# Tuning an antibody Fv against a DUF1059 protein

The target is a DUF1059 domain-containing protein from Pseudomonadota bacteria. The site combines helices, strands and loops, with charged side chains lying among aromatic and aliphatic ones.

Target sequence: MPSFNVRFIKTVCDDTGHEHRACQAAFKVDAASLSAAAQQAESDFCKQKGVRDWTIFADAMELRAPPALSPAWGGEHQFG

Starting Fv, with heavy-chain and light-chain variable domains: VH: EVTLKESGPALVKPTQTLTLTCTFSGFSLSTDSGILGWIRQPPGKALEWLANIIWLSPNRYNPSLKNRLTISKDTSKNQVVLTMTNMDPVDTATYYCARNLTGYINVWGQGTMVTVSS VL: DIQMTQSPSSLSASVGDRVTITCLASEDINKFLAWYQQKPGKAPKLLIYAADTLQSGVPSRFSGSGSGTDYTLTISSLQPEDFATYYCQQAYDYPFTFGGGTKVEIK

Structure prediction before any mutation:
């Protein structure tokens, strides 16, 4: 089963209004598809943070296959 | 600089479907963070959150509106679209496009007034 | 749904006064609270998020405090440009909900 690295990202603004990205959590998820990996990671994030919805603690979710599985991670967009 | 601008009809008849478009600039839904959504304010009343669109996750909707809402995107046009079915005079309000970070609305459009009347 | 109860509904104060607005949540919202300022005919503007964090560009006379269910916005020295309606909003759980507003009038 493919393994995915999933990161949950929050945008934070400094006092000058510049936006910065901060990783809130990262998970390694074994799943049959990108969609299944995303669903599992959302559940794991909600458990870890004690929230009912991941968008309470993060603004974006980034999914990556391990480097050996996908050169696309080196050149493709991150889902946000 | 992130900007949002609402467009759509100023007048809608009861039972009709409202379609509102938010044209945004200064970020990309697919590559930047932040969540776009819609909020309304009836004249002289409090704000009401309607919906958020989230990249690669199910959209979020206010359950009080009983599946009357659909939010969608056209990333090629930098637009987010809200559709609201079965309009009623109580839905008369100013409708705002909004960008939020974990639920805090840091950018608002200027709003568009929608009147629902016969 | 989490109900937000704001008080007072309106107040009148002089330039230089300290103004305090309160917001009560129907359940513990763990400081996931924002304050907005809205002037007539304009969209709201974010003042404070996370209960006590000042948004960039907002004057330091604005401050927020509170925890659990009880939250407060304070304007330490009221200015003429602070004539507006103020709203609290919880960002703890969907649906996000707003208080009824507090209209601040300058004498």
């Amino acid at each position: 089963m493919p393994s995915f690295n999933v990161r949950f990202i929050k945008t934070v603004c400094d006092d000058t209004g510049h936006e910065h990205r901060a990783c809130q959590a990262a998970f390694k998820v074994d799943a049959a598809s990108l969609s299944a990996a995303a669903q599992q990671a959302e559940s794991d994030f909600c458990k870890q943070k004690g929230v009912r919805d991941w968008t309470i603690f993060a603004d974006a979710m980034e999914l990556r296959a391990p480097p050996a599985l996908s050169p696309a991670w080196g050149g493709e967009h991150q889902f946000g | 600089e992130v900007t949002l601008k609402e467009s759509g009809p100023a007048l809608v008849k009861p039972t009709q479907t409202l379609t509102l478009t938010c044209t945004f600039s200064g970020f990309s839904l697919s590559t930047d963070s932040g969540i776009l959504g819609w909020i309304r304010q009836p004249p002289g009343k409090a704000l009401e959150w309607l919906a958020n669109i989230i990249w690669l996750s199910p959209n979020r909707y206010n359950p009080s509106l009983k599946n009357r809402l659909t939010i969608s995107k056209d990333t090629s046009k930098n637009q987010v679209v809200l559709t609201m079915t079965n309009m009623d005079p109580v839905d008369t309000a100013t409708y705002y496009c909004a960008r939020n970070l974990t639920g805090y609305i840091n950018v608002w459009g200027q709003g568009t007034m929608v009147t629902v009347s016969s | 749904d989490i109900q937000m109860t704001q008080s007072p509904s309106s107040l009148s104060a002089s330039v230089g006064d300290r103004v305090t607005i309160t917001c009560l949540a129907s359940e513990d919202i763990n400081k996931f609270l924002a304050w907005y300022q809205q002037k007539p005919g304009k969209a709201p503007k974010l003042l404070i998020y996370a209960a006590d964090t000042l948004q960039s560009g907002v004057p330091s006379r604005f401050s927020g405090s509170g925890s659990g269910t009880d939250y407060t916005l304070t304007i330490s020295s009221l200015q003429p440009e602070d004539f507006a309606t103020y709203y609290c909003q919880q960002a703890y759980d969907y649906p996000f909900t707003f208080g009824g507003g507090t209209k601040v009038e300058i004498k």

None of these binders has been made or tested, so every structure and binding effect is a prediction. Numbering runs sequentially along each chain, without an antibody numbering scheme. Each mutant is built on and compared with the template, the best design so far.

## Heavy-chain Gly103Asn

The Gly103Asn change in CDR-H3 increases the binder's predicted affinity. Glycine makes no lasting contact, whereas asparagine rests against target Thr55 and hydrogen bonds to it, and their backbones bond too. Heavy-chain Ser33 and Gly34 gain hydrogen bonds to target Asp59, though some packing elsewhere is lost. The added polar contacts plausibly outweigh that loss, and this mutant becomes the template.

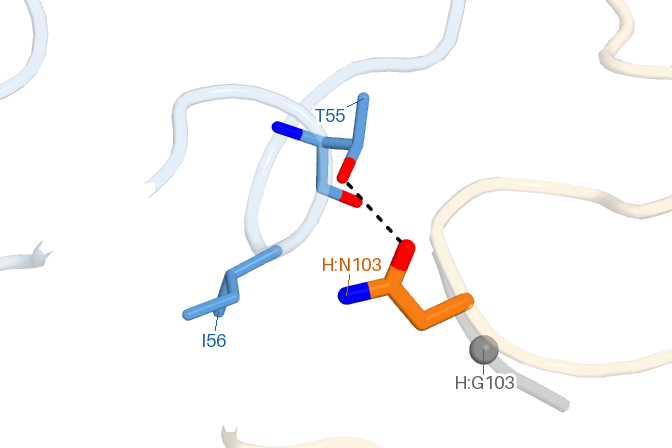
Heavy-chain Gly103Asn, with the old residue in gray, the new one in orange, and target Thr55 and Ile56 in blue. These views use one predicted model apiece and draw its polar contacts as dashes; some don't hold up in repeat predictions, and the text doesn't count them.

## Heavy-chain Leu56Phe

The Leu56Phe mutant is expected to lose affinity. In CDR-H2, leucine grazes target Leu34, Ala38, Glu42, Met61 and Leu63, while phenylalanine settles against target Phe79. Meanwhile, heavy-chain Asn103 loses packing and a hydrogen bond with target Thr55, which may cost more than the aromatic contact returns. The template stays as it is.

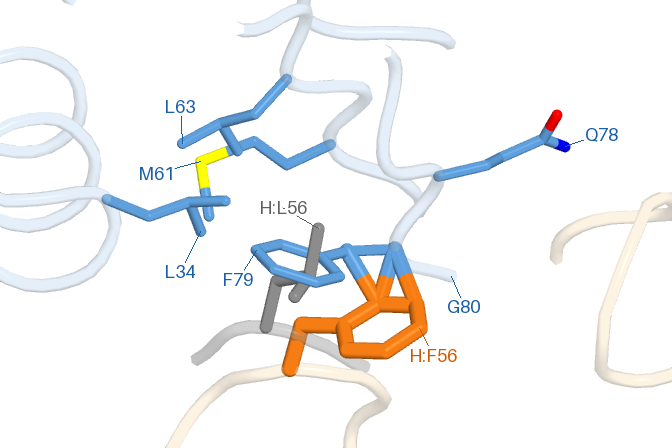
Heavy-chain Leu56Phe among target Leu34, Met61, Leu63 and Phe79.

## Heavy-chain Leu56Val + Leu101Thr + light-chain Tyr92Asp

Against the template, this triple mutant loses heavily on predicted affinity. In the template, heavy-chain Leu101 leans on target Thr11, heavy-chain Leu56 skims a largely hydrophobic patch, and light-chain Tyr92 brushes target Ile56. All three changes remove nonpolar surface, a possible cause, but the mutant has no reliable modelled complex and no single change can be blamed.

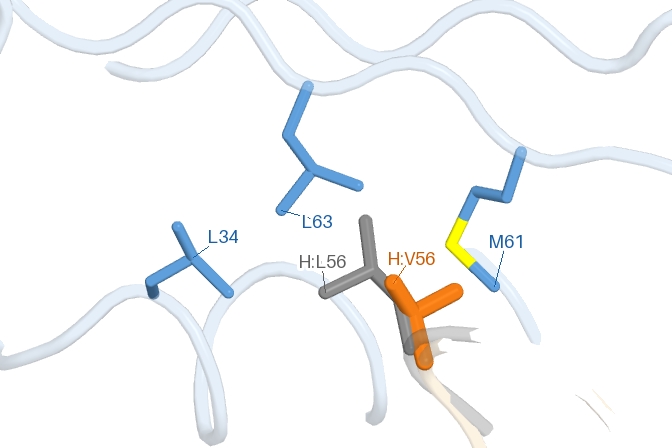
Heavy-chain Leu56Val, laid onto the template's pose, with target Leu34, Met61 and Leu63.

## Heavy-chain Asp32Ser + Leu56Phe + Ser57Ala

If the binder takes on these three changes, its engagement with the target is predicted to be badly impaired. Heavy-chain Asp32 and Leu56 make only glancing contacts, but Ser57 hydrogen bonds to target Glu42 and Trp54. Losing its hydroxyl may matter, although the changes come together and the mutant cannot be placed with confidence.

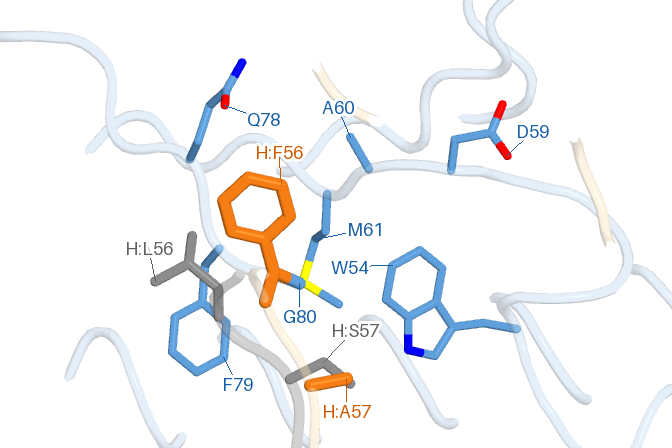
Heavy-chain Leu56Phe + Ser57Ala with target Trp54, Met61 and Phe79.

## Light-chain Asn30Arg

Within CDR-L1, the Asn30Arg change increases computed affinity. Asparagine has no regular partner, while the longer arginine just reaches target Val51 and Phe57. Such faint contacts do not clearly explain the gain. Arg30 joins the template.

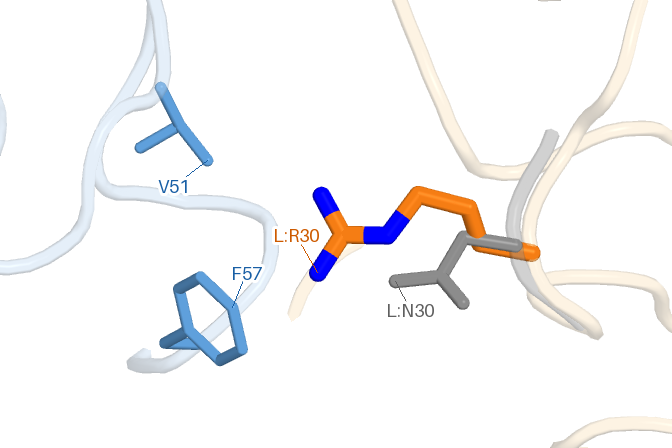
Light-chain Asn30Arg beside target Val51 and Phe57.

## Heavy-chain Asp32Gly + Asn103Ser

The Asp32Gly + Asn103Ser mutant is predicted to lose affinity. Position 32 stays on the fringe, near target Asp59 and Ala60. Serine at 103 gives up asparagine's hydrogen bonds and packing with target Thr55 and merely brushes Ile56. That looks the likelier cause, perhaps because serine is too short, but neither change is tried alone and neither is kept.

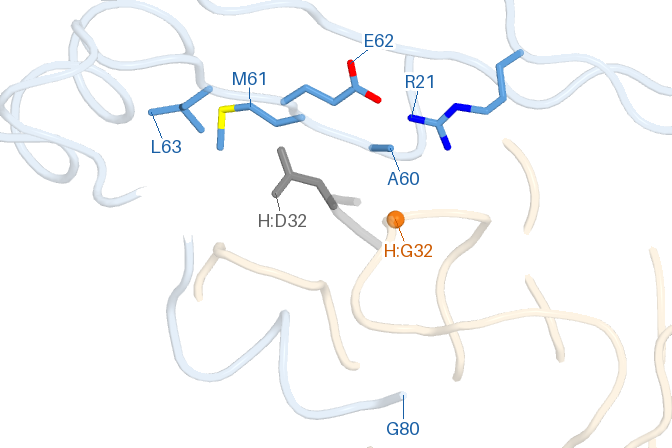
Heavy-chain Asp32Gly with target Arg21, Ala60, Met61 and Glu62.

## Heavy-chain Asp32Asn + Leu56Phe + Pro58Glu

Against the template, this triple mutant wins on predicted affinity. Heavy-chain Phe56 now nestles among target Leu34, Met61, Leu63, Phe79 and Gly80, a greasy patch that leucine only skims. Heavy-chain Asn32 and Glu58 lightly meet target Arg21 and Gln39, respectively, while Ser57 lets go of target Trp54.

Leu56Phe alone lowers predicted affinity on an earlier template, so any benefit from the ring seems to depend on its surroundings. All three changes carry forward.

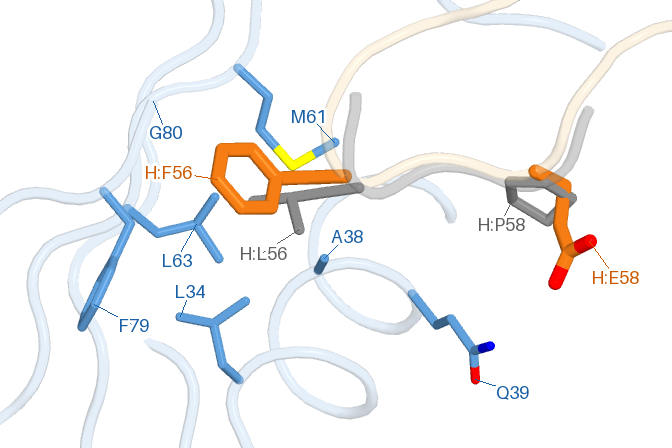
Heavy-chain Leu56Phe + Pro58Glu with target Leu34, Gln39, Met61, Leu63 and Phe79.

## Heavy-chain Arg60Ile

If the binder takes on Arg60Ile, its modelled engagement is severely impaired. This CDR-H2 arginine forms a salt bridge with target Asp53, which a short, uncharged isoleucine cannot replace. No trustworthy bound structure emerges, but the result suggests that the charge pair matters. Arg60 stays.

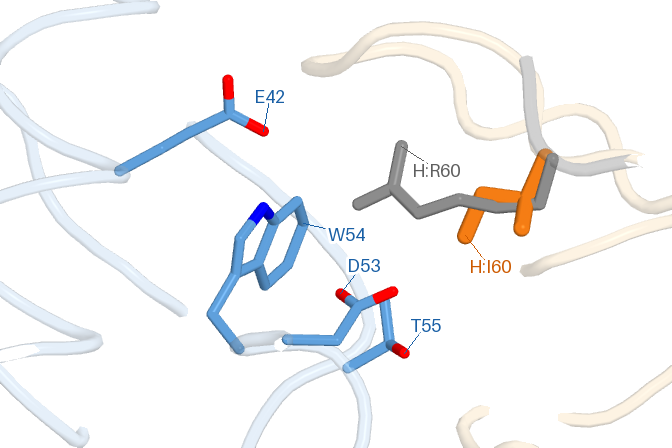
Heavy-chain Arg60Ile, laid onto the template's pose, with target Glu42, Asp53, Trp54 and Thr55.

## Heavy-chain Thr102Val

Within CDR-H3, the Thr102Val change sharply decreases predicted affinity. Threonine sits against target Lys10, Ile56, Phe57 and Ala58 and makes a backbone hydrogen bond to Asp59. Valine keeps that packing, but the bond disappears, as does the one between heavy-chain Ser57 and target Glu42. The two side chains are nearly the same shape, so threonine's polarity may help set the loop's position.

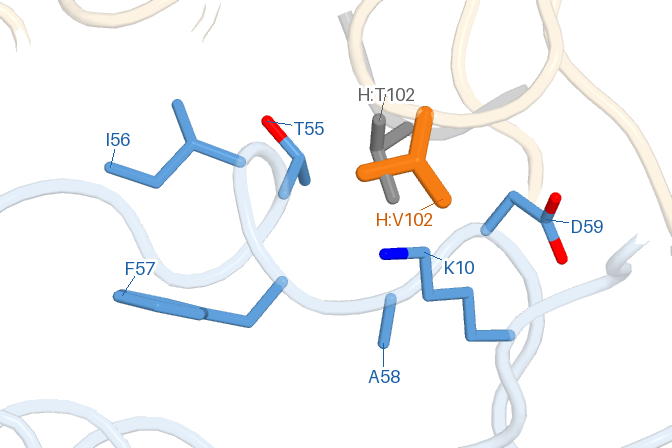
Heavy-chain Thr102Val among target Lys10, Ile56, Phe57, Ala58 and Asp59.

## Heavy-chain Thr102Asp

The Thr102Asp mutant is expected to lose a great deal of affinity. Its placement on the target is uncertain, but aspartate would bring a negative charge into threonine's snug site beside target Asp59. Polarity alone is apparently not enough, and the template keeps Thr102.

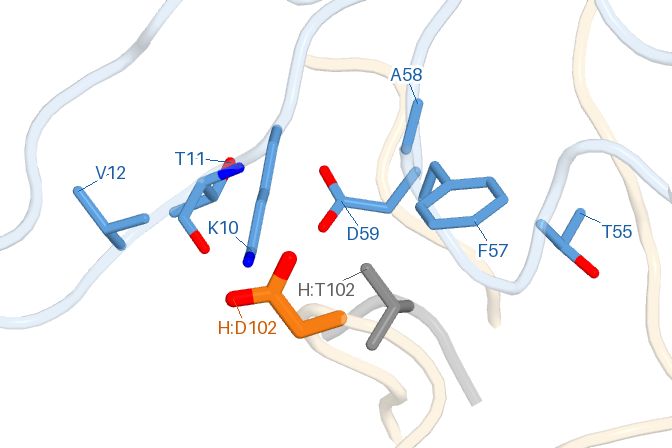
Heavy-chain Thr102Asp, laid onto the template's pose, with target Lys10, Phe57, Ala58 and Asp59.

## Heavy-chain Gly34Arg

Against the template, the Gly34Arg mutant loses on computed affinity by a wide margin. This CDR-H1 glycine lies close to target Asp59, yet arginine forms no salt bridge or other stable contact. Heavy-chain Ile54 also slips off target Trp54, and heavy-chain Phe56 off target Leu34 and Leu63. Despite new contacts elsewhere, the added bulk seems to disturb CDR-H2 packing, so glycine stays.

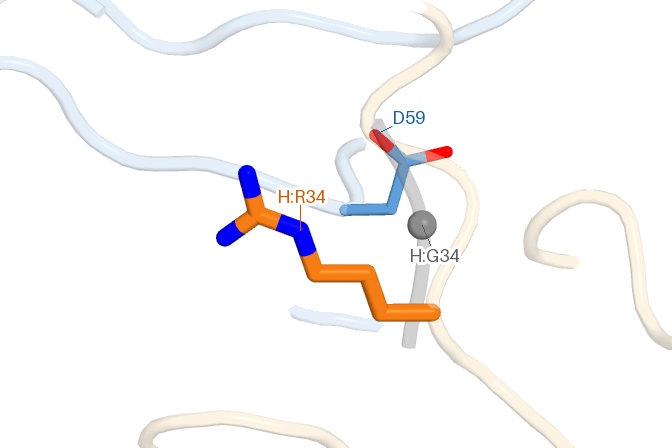
Heavy-chain Gly34Arg with target Asp59.

## Heavy-chain Phe56Leu + Ser57Leu + Asn103Ile

With these three changes, the binder's engagement is predicted to be greatly impaired. They remove the ring lying in the hydrophobic patch and the polar side chains at positions that bond to target Glu42 and Thr55. Any of these losses could matter, and there is no dependable structure to help separate them. The template is unchanged.

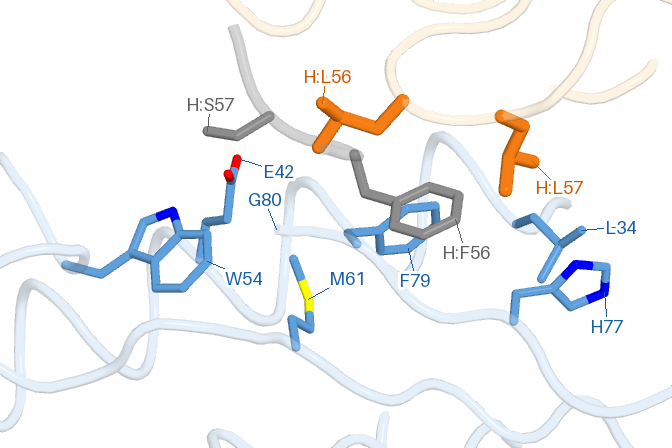
Heavy-chain Phe56Leu + Ser57Leu with target Leu34, Glu42, Trp54, Met61 and Phe79.

## Heavy-chain Thr31Pro + Trp55Tyr

Together, Thr31Pro + Trp55Tyr increase the binder's predicted affinity. Proline rests on target Gly80, where threonine has no consistent contact, and neighboring heavy-chain Asn32 gains a hydrogen bond to target Arg21. Tyrosine gives up tryptophan's faint touch on target Met61. Proline may steady CDR-H1 in a useful shape, but the credit belongs to the pair, and both enter the template.

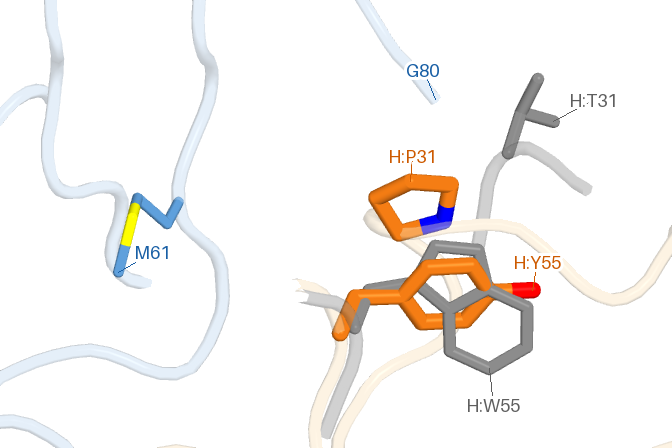
Heavy-chain Thr31Pro + Trp55Tyr, with the old binder laid onto the new pose, near target Met61 and Gly80.

## Light-chain Lys31Asp + Asp52Ser + Ala91Leu

This triple mutant is expected to suffer a large drop in affinity. Light-chain positions 31 and 52 make no persistent target contact before or after, and position 91 only grazes target Ile56 either way. Heavy-chain Thr102 trades packing against target Ala58 for a hydrogen bond to its backbone. These small shifts do not explain the drop, and the changes are discarded.

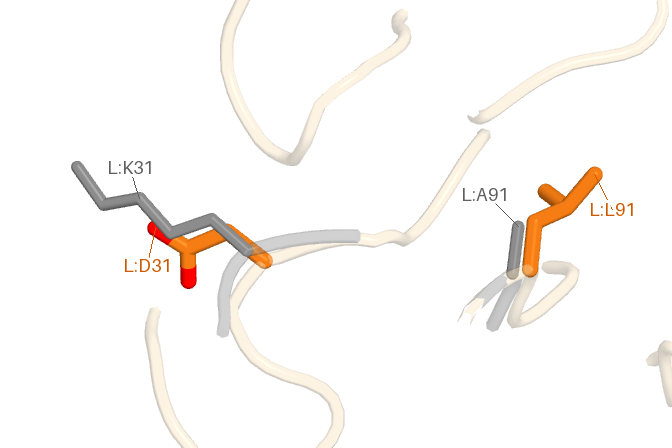
Light-chain Ala91Leu + Lys31Asp, with no target residue close enough to draw.

## Light-chain Asp93Tyr

Against the template, the Asp93Tyr mutant roughly ties on predicted affinity. The CDR-L3 aspartate forms a salt bridge with target Arg52, and tyrosine lies against that same arginine. Aromatic rings pair well with arginine, so one interaction may offset the other. The template keeps Asp93.

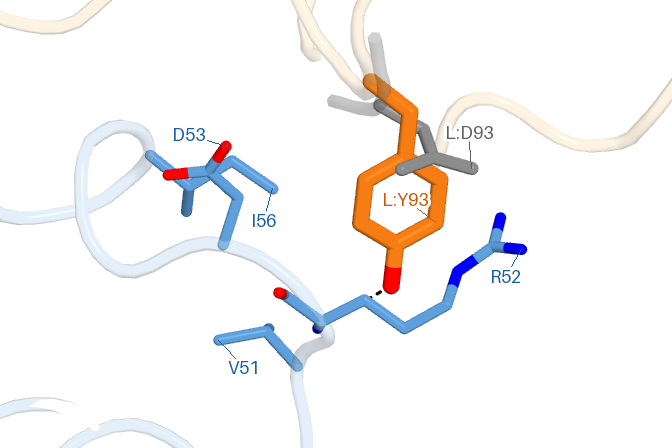
Light-chain Asp93Tyr with target Val51, Arg52, Asp53 and Ile56.

## The final design

The best design carries heavy-chain Thr31Pro + Asp32Asn + Trp55Tyr + Leu56Phe + Pro58Glu + Gly103Asn and light-chain Asn30Arg. It is predicted to bind far better than the starting Fv, and its interface is modelled with confidence.

Final sequence: VH: EVTLKESGPALVKPTQTLTLTCTFSGFSLSPNSGILGWIRQPPGKALEWLANIIYFSENRYNPSLKNRLTISKDTSKNQVVLTMTNMDPVDTATYYCARNLTNYINVWGQGTMVTVSS VL: DIQMTQSPSSLSASVGDRVTITCLASEDIRKFLAWYQQKPGKAPKLLIYAADTLQSGVPSRFSGSGSGTDYTLTISSLQPEDFATYYCQQAYDYPFTFGGGTKVEIK

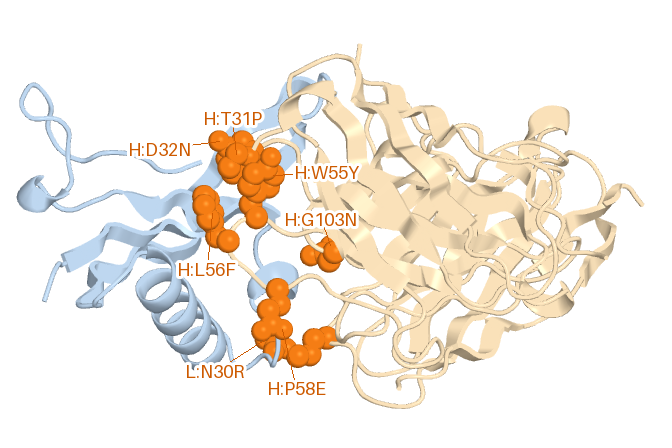
The whole final complex, with the target pale blue, the binder pale orange and the changed side chains as orange spheres.

## What this target wants from a binder

The predictions favor a small, neutral, polar threonine at heavy-chain 102, tucked against target Lys10 and the stretch from Ile56 to Asp59. They also favor arginine at heavy-chain 60, opposite target Asp53. Asparagine is preferred at heavy-chain 103, although its early contacts with target Thr55 are not evident in the final model.

Phenylalanine at heavy-chain 56 covers the hydrophobic patch around target Leu34, Met61, Leu63 and Phe79, but is favored only in company with other changes. Nearby, heavy-chain Ser57 hydrogen bonds to target Glu42, while heavy-chain Pro31 and Asn32 meet target Gly80 and Arg21. Light-chain 30 favors arginine over asparagine, and light-chain 93 accepts aspartate or tyrosine against target Arg52. Heavy-chain Arg99 and the aromatic light-chain Phe32 and Tyr94 also line the interface, though no mutant probes them.

The predictions argue against valine or aspartate at heavy-chain 102, a bulky arginine in place of heavy-chain Gly34, loss of the salt bridge to target Asp53, and combinations that strip the polar groups from heavy-chain 57 or 103.